A nanobody interface on a DUF2442 domain

The site examined here, on a DUF2442 domain-containing protein from Pseudomonadota, sets aromatic side chains beside acidic groups and exposed backbone. Covering the rings removes nonpolar surface from water, but covering their polar neighbours costs hydrogen bonds that a binder has to replace.

The target sequence is: MEKILNIKPLEDYLIAVETSSVTGVFDVKPYLNFNVFKALKNKGYFNSVVATKYGIEWQNGQDFSSDTIIFDIKNQ

The starting nanobody is: QVQLVESGGGLVQPGGSLRLSCAASGFISDILYMGWYRQAPGKQRELVARFFGDDYTKYADSVKGRFTISGDNAKNTVYLQMNSLKPEDTAVYYCNAMVYEGNRPFSDRLYWGQGTQVTVSS

Folding the sequences together gives this model.
Amino acid sequence: MEKILNIKPLEDYLIAVETSSVTGVFDVKPYLNFNVFKALKNKGYFNSVVATKYGIEWQNGQDFSSDTIIFDIKNQ
Amino acid sequence: QVQLVESGGGLVQPGGSLRLSCAASGFISDILYMGWYRQAPGKQRELVARFFGDDYTKYADSVKGRFTISGDNAKNTVYLQMNSLKPEDTAVYYCNAMVYEGNRPFSDRLYWGQGTQVTVSS
């Protein structure tokens, strides 16, 4: 798994992501209709996202691995 | 824990059609999306089409208007109807699925099928 170097939450449920191989924008909108991700619709909570070594996470347990993020950036 | 099985590949003449199927089996939690990717010899694997569970659909520009992805949520199956096939569509076609399993450190898991060969040759 590639390391997450930097993230920045953006408008419209987008997250700017930098990894060792990819810099791009991860779009969270398609995931918001699933029950586990509905809390992310609150923009204050969405903006609380933090990077981990190999992914991103929110306080109440939502997470995405760097593999998913990179895959989505390359195929959005 | 999830297995993806592709079918429907083969040899076809230019202008022909094929229908690919991919069925997910095993212990299946929430499937967030399924999709089709392809890899031609000497090239990187590329997106063909992606199907989210709410019928949200994305296509590669090179296949728009010719390929149609569809799903049967009751069967955890995705289909790729490929029409007006061209020699440049020749590749191994891979199914994938993003599953949200709830297990840490990451709850998301990406599964791939074994691939099915599609050859378009006159």

Every structure and every verdict on binding comes from a computed model of the interface, not from measurement. Numbering is sequential along each chain and follows no antibody scheme. Residues belong to the binder unless assigned to the target.

At the start, CDR1 and CDR2 cover target P30, Y31, F34 and F37. CDR3 reaches target V36 and F37 and runs along the target segment from G61 to S65, while L110 and the framework residues Y37 and W112 gather around target F71. Each mutant is made from, and compared with, the best design so far, called the parent sequence. Its edits carry forward only if predicted binding improves.

The first mutant, F52A in CDR2, is predicted to bind about as well as the parent sequence. Phenylalanine lies against target P30 and Y31, whereas alanine only grazes the proline. The ring apparently contributes little on its own, and the parent sequence stands.

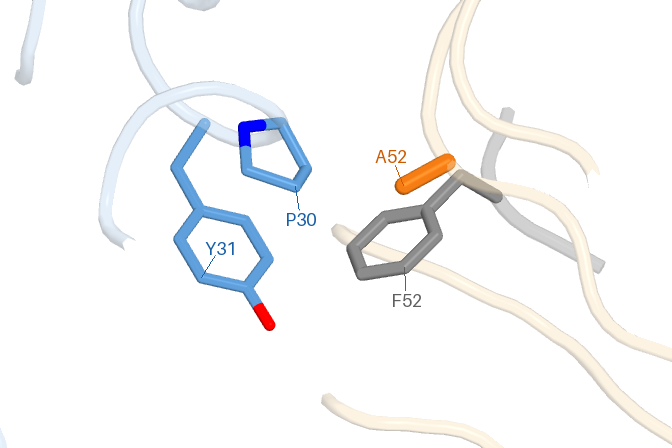
F52A beside target P30 and Y31, with the old side chain in gray, the new one in orange and target residues in blue. The close-ups each come from a single predicted structure, whose polar contacts are dashed; the description keeps to bonds found in a majority of the models.

R104D, in CDR3, is computed to be neutral. Arginine rests on target G61 and hydrogen bonds to its backbone, while the shorter aspartate finds no lasting partner. Since even a charge reversal is tolerated, these contacts seem dispensable.

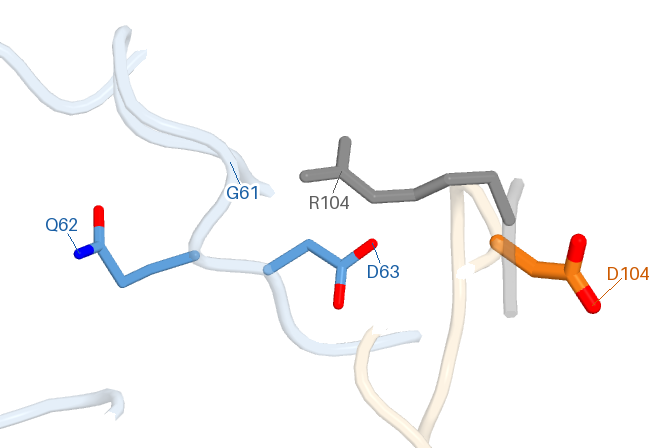
R104D with target G61, Q62 and D63.

The mutant combining R50P and K58R in CDR2 with P105K in CDR3 is predicted to bind worse, and its placement on the target is uncertain. R50 forms a salt bridge with target D72, whereas K58 and P105 only brush target Q76 and D63, respectively. Proline removes that charge pair and restricts the backbone, making it a plausible cause, although no edit is isolated.

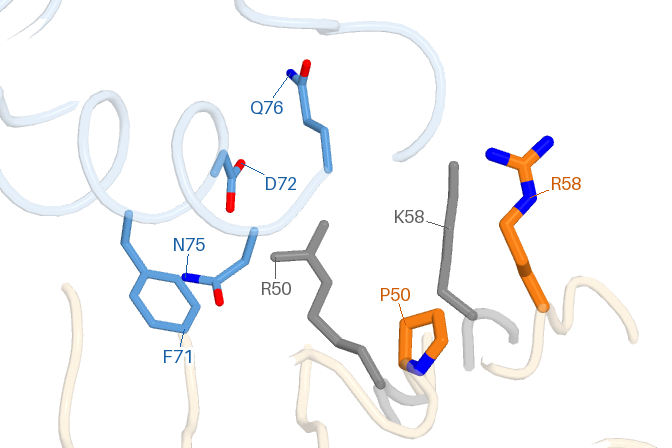
K58R and R50P with target F71, D72, N75 and Q76.

Together, F52Y, Y100H and D108Y are computed to be unfavorable. In the parent sequence, Y100 of CDR3 covers target V36 and F37, and D108 hydrogen bonds to target S65 and T68, including the serine backbone. Histidine offers less nonpolar surface, and tyrosine cannot reproduce a compact carboxylate, while F52Y adds a hydroxyl to a contacting ring. Any of these may matter, but no reliable complex emerges to distinguish them.

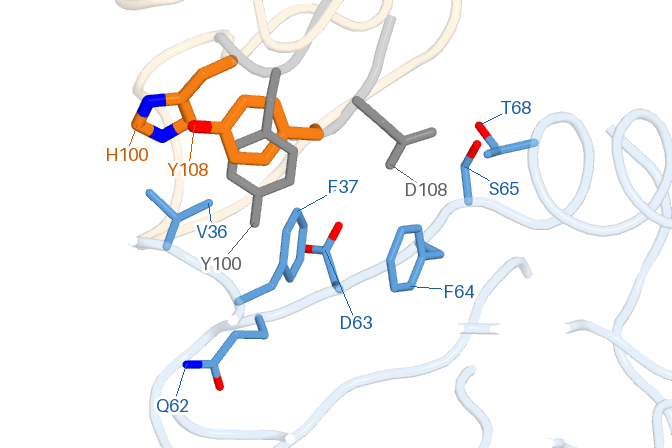
D108Y and Y100H with target V36, F37, D63, S65 and T68.

With S107L alone, the nanobody is predicted to bind worse and has no well-defined position on the target. This CDR3 serine hydrogen bonds to target D63 through both its backbone and its hydroxyl. Leucine would put a bulky hydrocarbon beside the carboxylate, so the loss probably reflects a missing hydrogen bond, crowding or both.

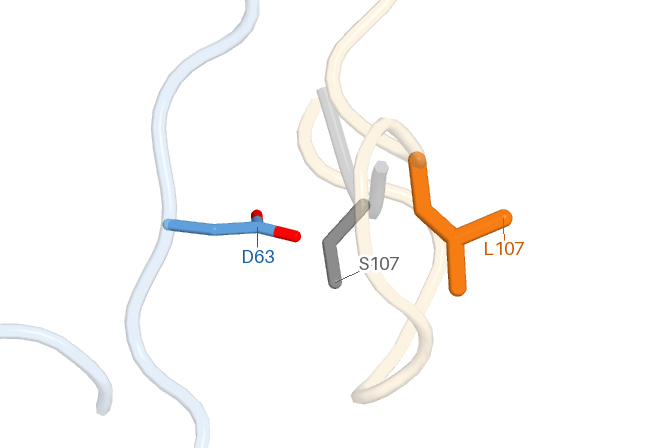
S107L with target D63.

The CDR2 edit G53Y leaves predicted binding about the same. Glycine has no stable contact, and the added ring just reaches target F34. Elsewhere, Y33 loses its hydrogen bond to target D72 and R104 its packing against target G61, so the extra bulk seems to buy no net advantage.

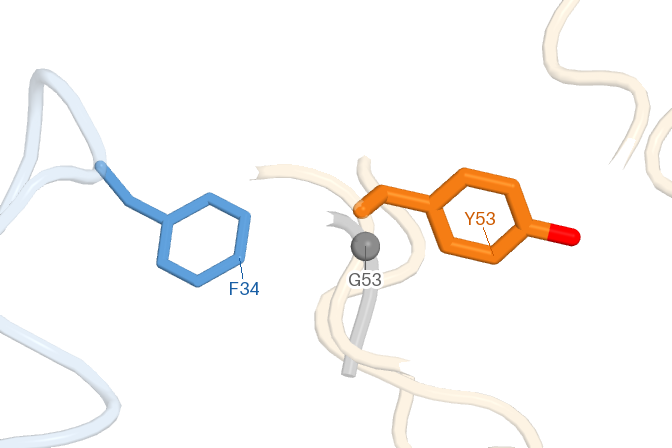
G53Y with target F34.

Y33M, in CDR1, is computed to be neither favorable nor unfavorable. Tyrosine contacts target Y31 and F71 and hydrogen bonds to target D72, whereas methionine keeps only a glancing contact with target F71. New packing between M98 and target Y31 may offset the loss.

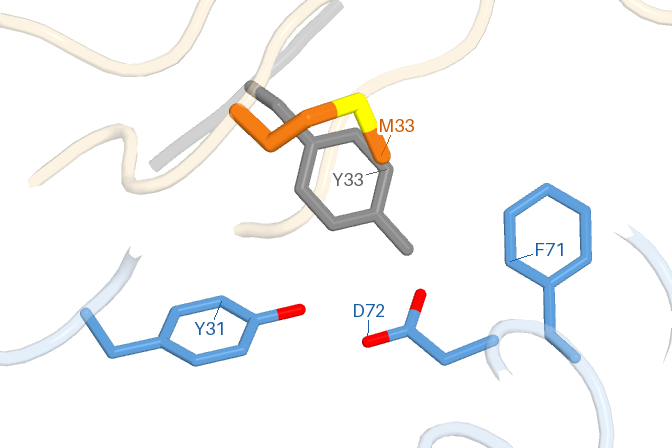
Y33M with target Y31, F71 and D72.

At the same position, Y33H is predicted to bind much like the parent sequence. Histidine stays against target Y31 but gives up target F71 and D72. Taken with methionine, this suggests that the tyrosine hydrogen bond is not essential.

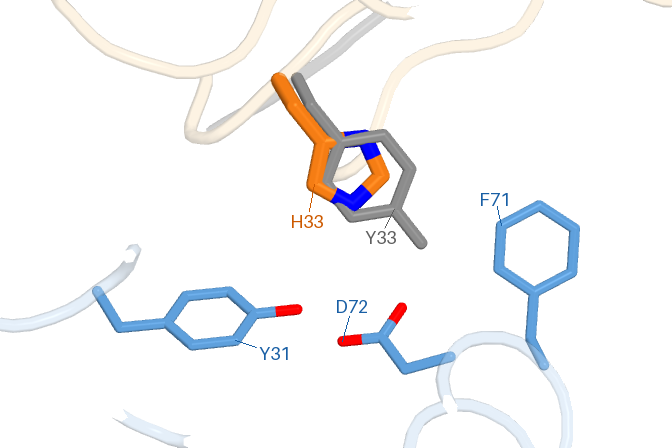
Y33H with target Y31, F71 and D72.

Reversing a CDR2 charge with D54K makes no appreciable difference to computed binding. Neither side chain engages the target steadily, which probably explains the tolerance. Y100 gains a hydrogen bond to the backbone of target G61, without evident benefit.

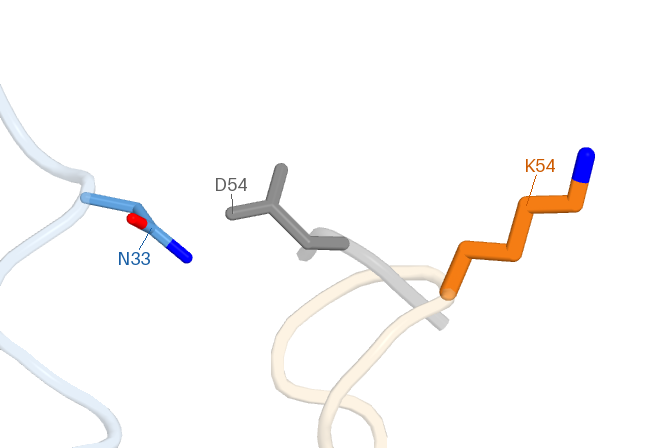
D54K with target N33.

The single mutant Y100I is predicted to bind worse. Tyrosine spreads its ring over target V36 and F37, while the isoleucine mutant cannot be placed with confidence. Hydrophobic character alone thus appears insufficient, perhaps because a short, branched side chain lacks the reach and flat face of tyrosine.

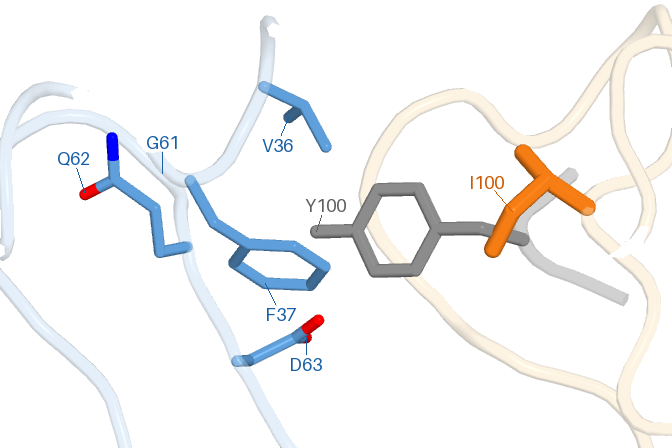
Y100I laid onto the pose of the parent sequence, with target V36, F37, G61, Q62 and D63.

I31P and L32W in CDR1, combined with R50Y, are computed to be unfavorable and yield no dependable bound structure. I31 scarcely meets target F34, but L32 sits among target Y31, F34 and F37, where tryptophan may be too large. Proline could also distort the loop, and R50Y removes the salt bridge to target D72. These possibilities cannot be separated.

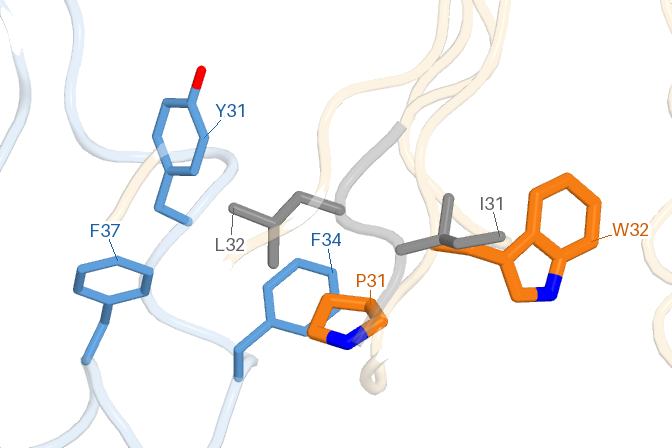
L32W and I31P laid onto the pose of the parent sequence, with target Y31, F34 and F37.

The mutant carrying K58Y, F106M and D108W is predicted to bind worse, with its orientation unresolved. K58 is peripheral, but F106 of CDR3 lies across target M1, Y54, G55 and D63 to S65. Methionine replaces that ring with a flexible chain, while tryptophan removes the carboxylate that bonds to target S65 and T68. Disruption along CDR3 is a reasonable inference, though no single edit can be blamed.

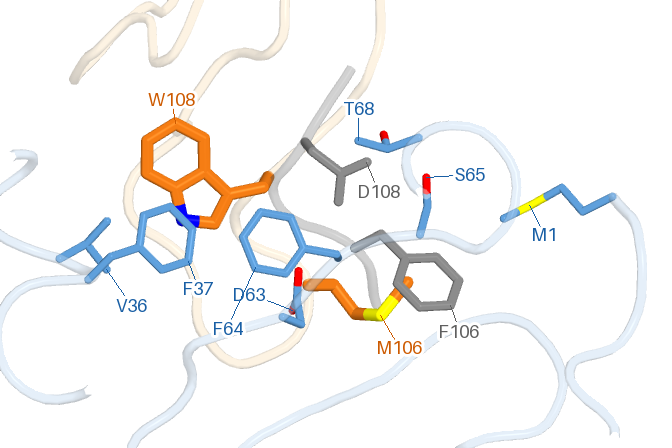
F106M and D108W with target M1, V36, F37, D63, F64, S65 and T68.

L110I, near the end of CDR3, is computed to be favorable, and this mutant becomes the parent sequence. Both isomers lie against target F71, and the visible gain is elsewhere, between M98 and target F64. Moving the branch closer to the backbone may adjust how neighbouring side chains fit, although the contacts do not establish this.

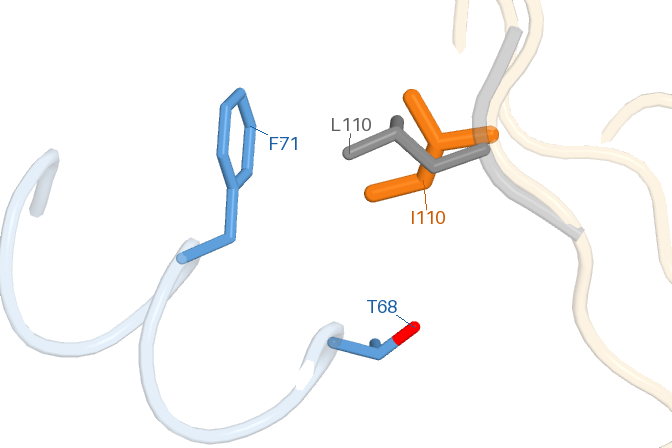
L110I with target T68 and F71.

On this background, the CDR3 mutant M98L is predicted to bind far better, and the edit is retained. Methionine now touches target Y31, F64 and T68, while leucine keeps the tyrosine and threonine only. The contacts therefore do not explain so large a gain. Leucine may fit the space more closely, and with fewer rotatable bonds it may lose less freedom on burial.

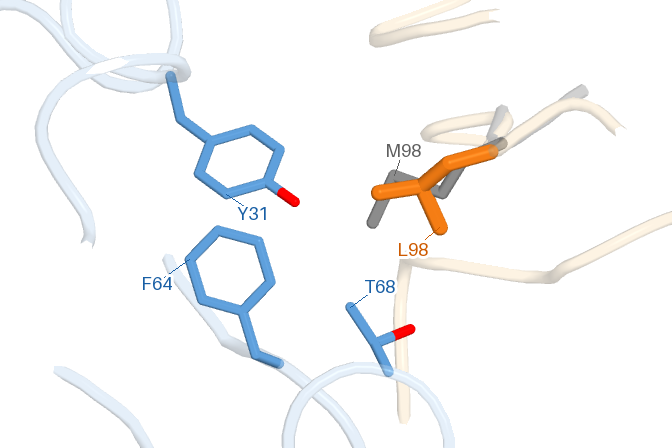
M98L with target Y31, F64 and T68.

Y100W, S107N and D108E are jointly computed to be unfavorable. In the current parent sequence, Y100 also hydrogen bonds to the backbone and side chain of target D63. Tryptophan still covers target V36 and F37 but loses those bonds, and R104 loses its bond to target G61. N107 and E108 preserve their predecessors' hydrogen bonds, and asparagine adds one to the target G61 backbone. The cost may lie in the missing tyrosine hydroxyl or in accommodating larger side chains along one loop.

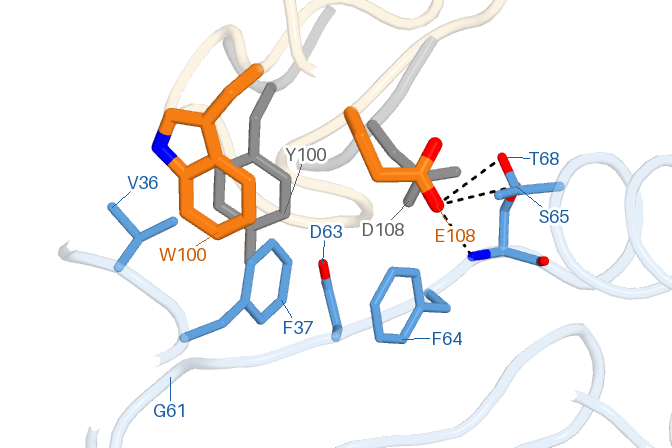
D108E and Y100W with target V36, F37, G61, D63, F64, S65 and T68.

A mutant with I31V, Y100L and F106I is predicted to bind worse. V31 remains marginal at target F34. L100 hardly reaches target V36 and F37 and loses the bonds to target D63, while I106 retains only target D63 and S65 from the broad phenylalanine footprint. R104 also releases target G61, and K58 loses a bond to the target Q76 backbone. The result agrees with Y100I, but cannot be assigned to position 100 alone.

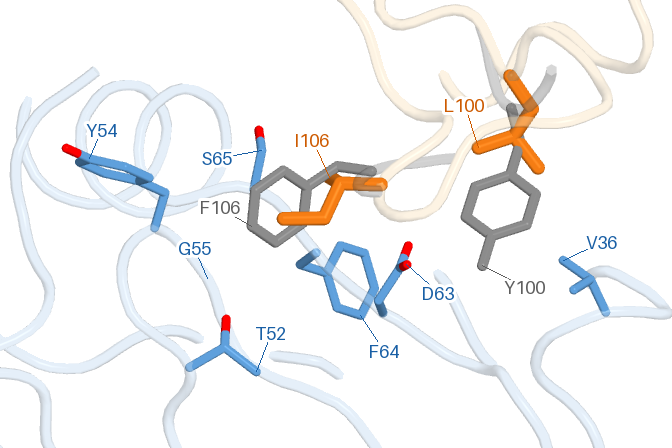
F106I and Y100L with target V36, T52, Y54, G55, D63, F64 and S65.

For V99L, predicted binding is essentially unchanged, and valine stays. Neither residue has a persistent target contact, despite lying between L98 and Y100. R104 loses its hold on target G61, again suggesting that this contact matters little.

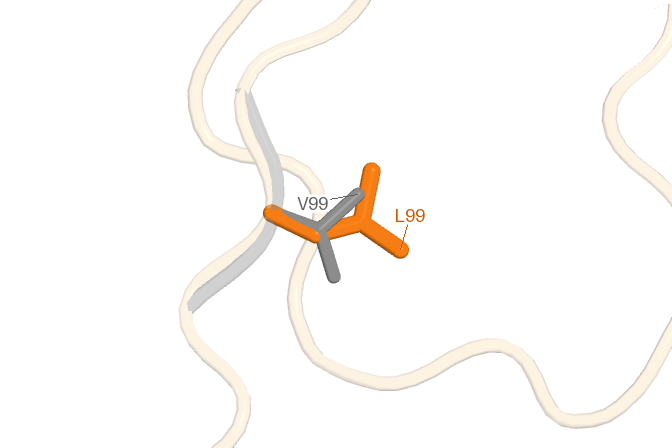
V99L, with no target residue near enough to be drawn.

Combining L32I, Y56Q and D108N gives a mutant predicted to bind far worse. I32 keeps target Y31 and F37 but loses target F34, which F52 and D54 now contact. In CDR2, Y56 lies against target K29 and P30, whereas glutamine only skims the proline. N108 loses the hydrogen bonds to target S65 and T68, and Y100 loses those to target D63. Although asparagine removes a like-charge pairing with target D63, any relief seems outweighed by the lost bonds and packing. The share of each edit is unknown.

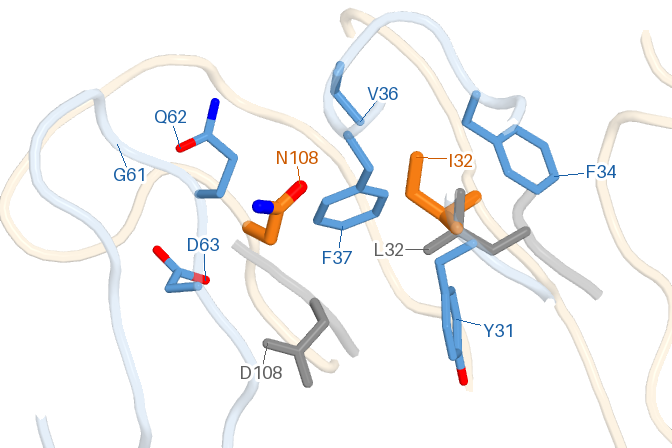
D108N and L32I with target Y31, F34, V36, F37, G61, Q62 and D63.

The combination of D30L, G53S and F106I is computed to be favorable and is carried forward. In CDR1, an aspartate without a steady partner becomes a leucine resting on target F34, a chemically suitable match. S53 makes no lasting contact, and I106 touches only target M1. Y100 gains a bond to the target G61 backbone, while D108 no longer sits close to target D63 or against target F64. Added nonpolar burial and reduced repulsion may both help, but no edit is isolated, and F106I also occurs in an unfavorable mutant.

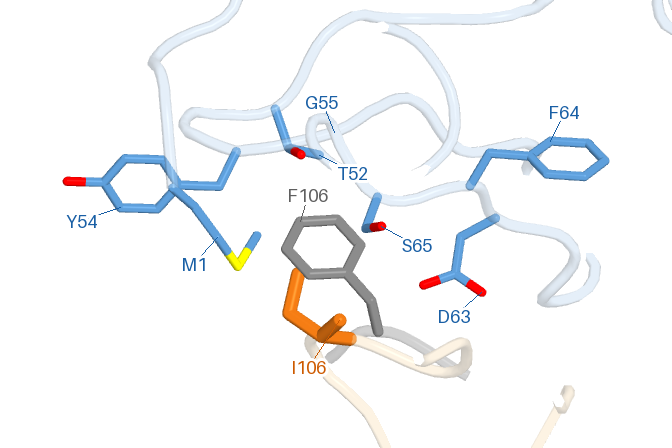
F106I with target M1, T52, Y54, G55, D63, F64 and S65.

This last mutant is the best design overall. It carries D30L, G53S, M98L, F106I and L110I, has a confidently modelled interface, and is predicted to bind far better than the starting nanobody.

Its sequence is: QVQLVESGGGLVQPGGSLRLSCAASGFISLILYMGWYRQAPGKQRELVARFFSDDYTKYADSVKGRFTISGDNAKNTVYLQMNSLKPEDTAVYYCNALVYEGNRPISDRIYWGQGTQVTVSS

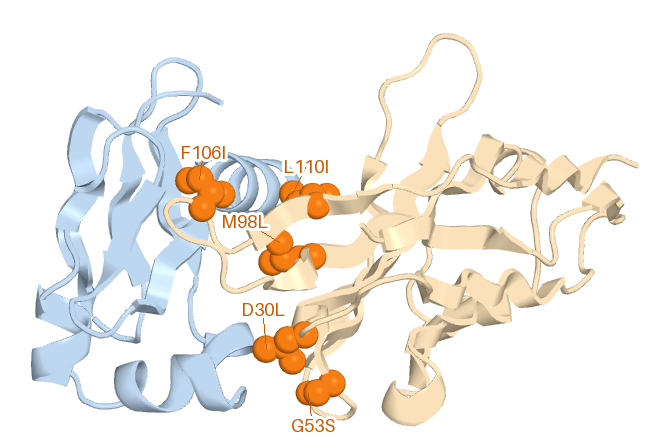
The whole final complex, with the target in pale blue, the binder in pale orange and side chains that differ from the start as orange spheres.

On the aromatic part of this target, the predictions favor well-fitted aliphatic side chains. The clearest evidence is for leucine at 98, against target Y31 and T68, and isoleucine at 110, which joins Y37 and W112 around target F71. Leucines at 30 and 32 cover the region around target F34, though their support comes only from combined edits.

On the polar part, the predictions favor tyrosine at 100, which both covers target V36 and F37 and bonds to target D63, and a small hydrogen bond donor, serine, at 107. They also support keeping aspartate at 108 for target S65 and T68 and arginine at 50 for target D72, although neither is ever changed alone. Positions 33, 52, 53, 54, 99 and 104 tolerate the single edits tried, even though R104 pairs with target E57 and D63 in the final model, and position 106 need not be aromatic. The changes to avoid, on these predictions, are branched aliphatic residues at 100, nonpolar bulk at 107, and combinations that disturb the R50 salt bridge or the hydrogen bonds holding CDR3 along target D63 to T68.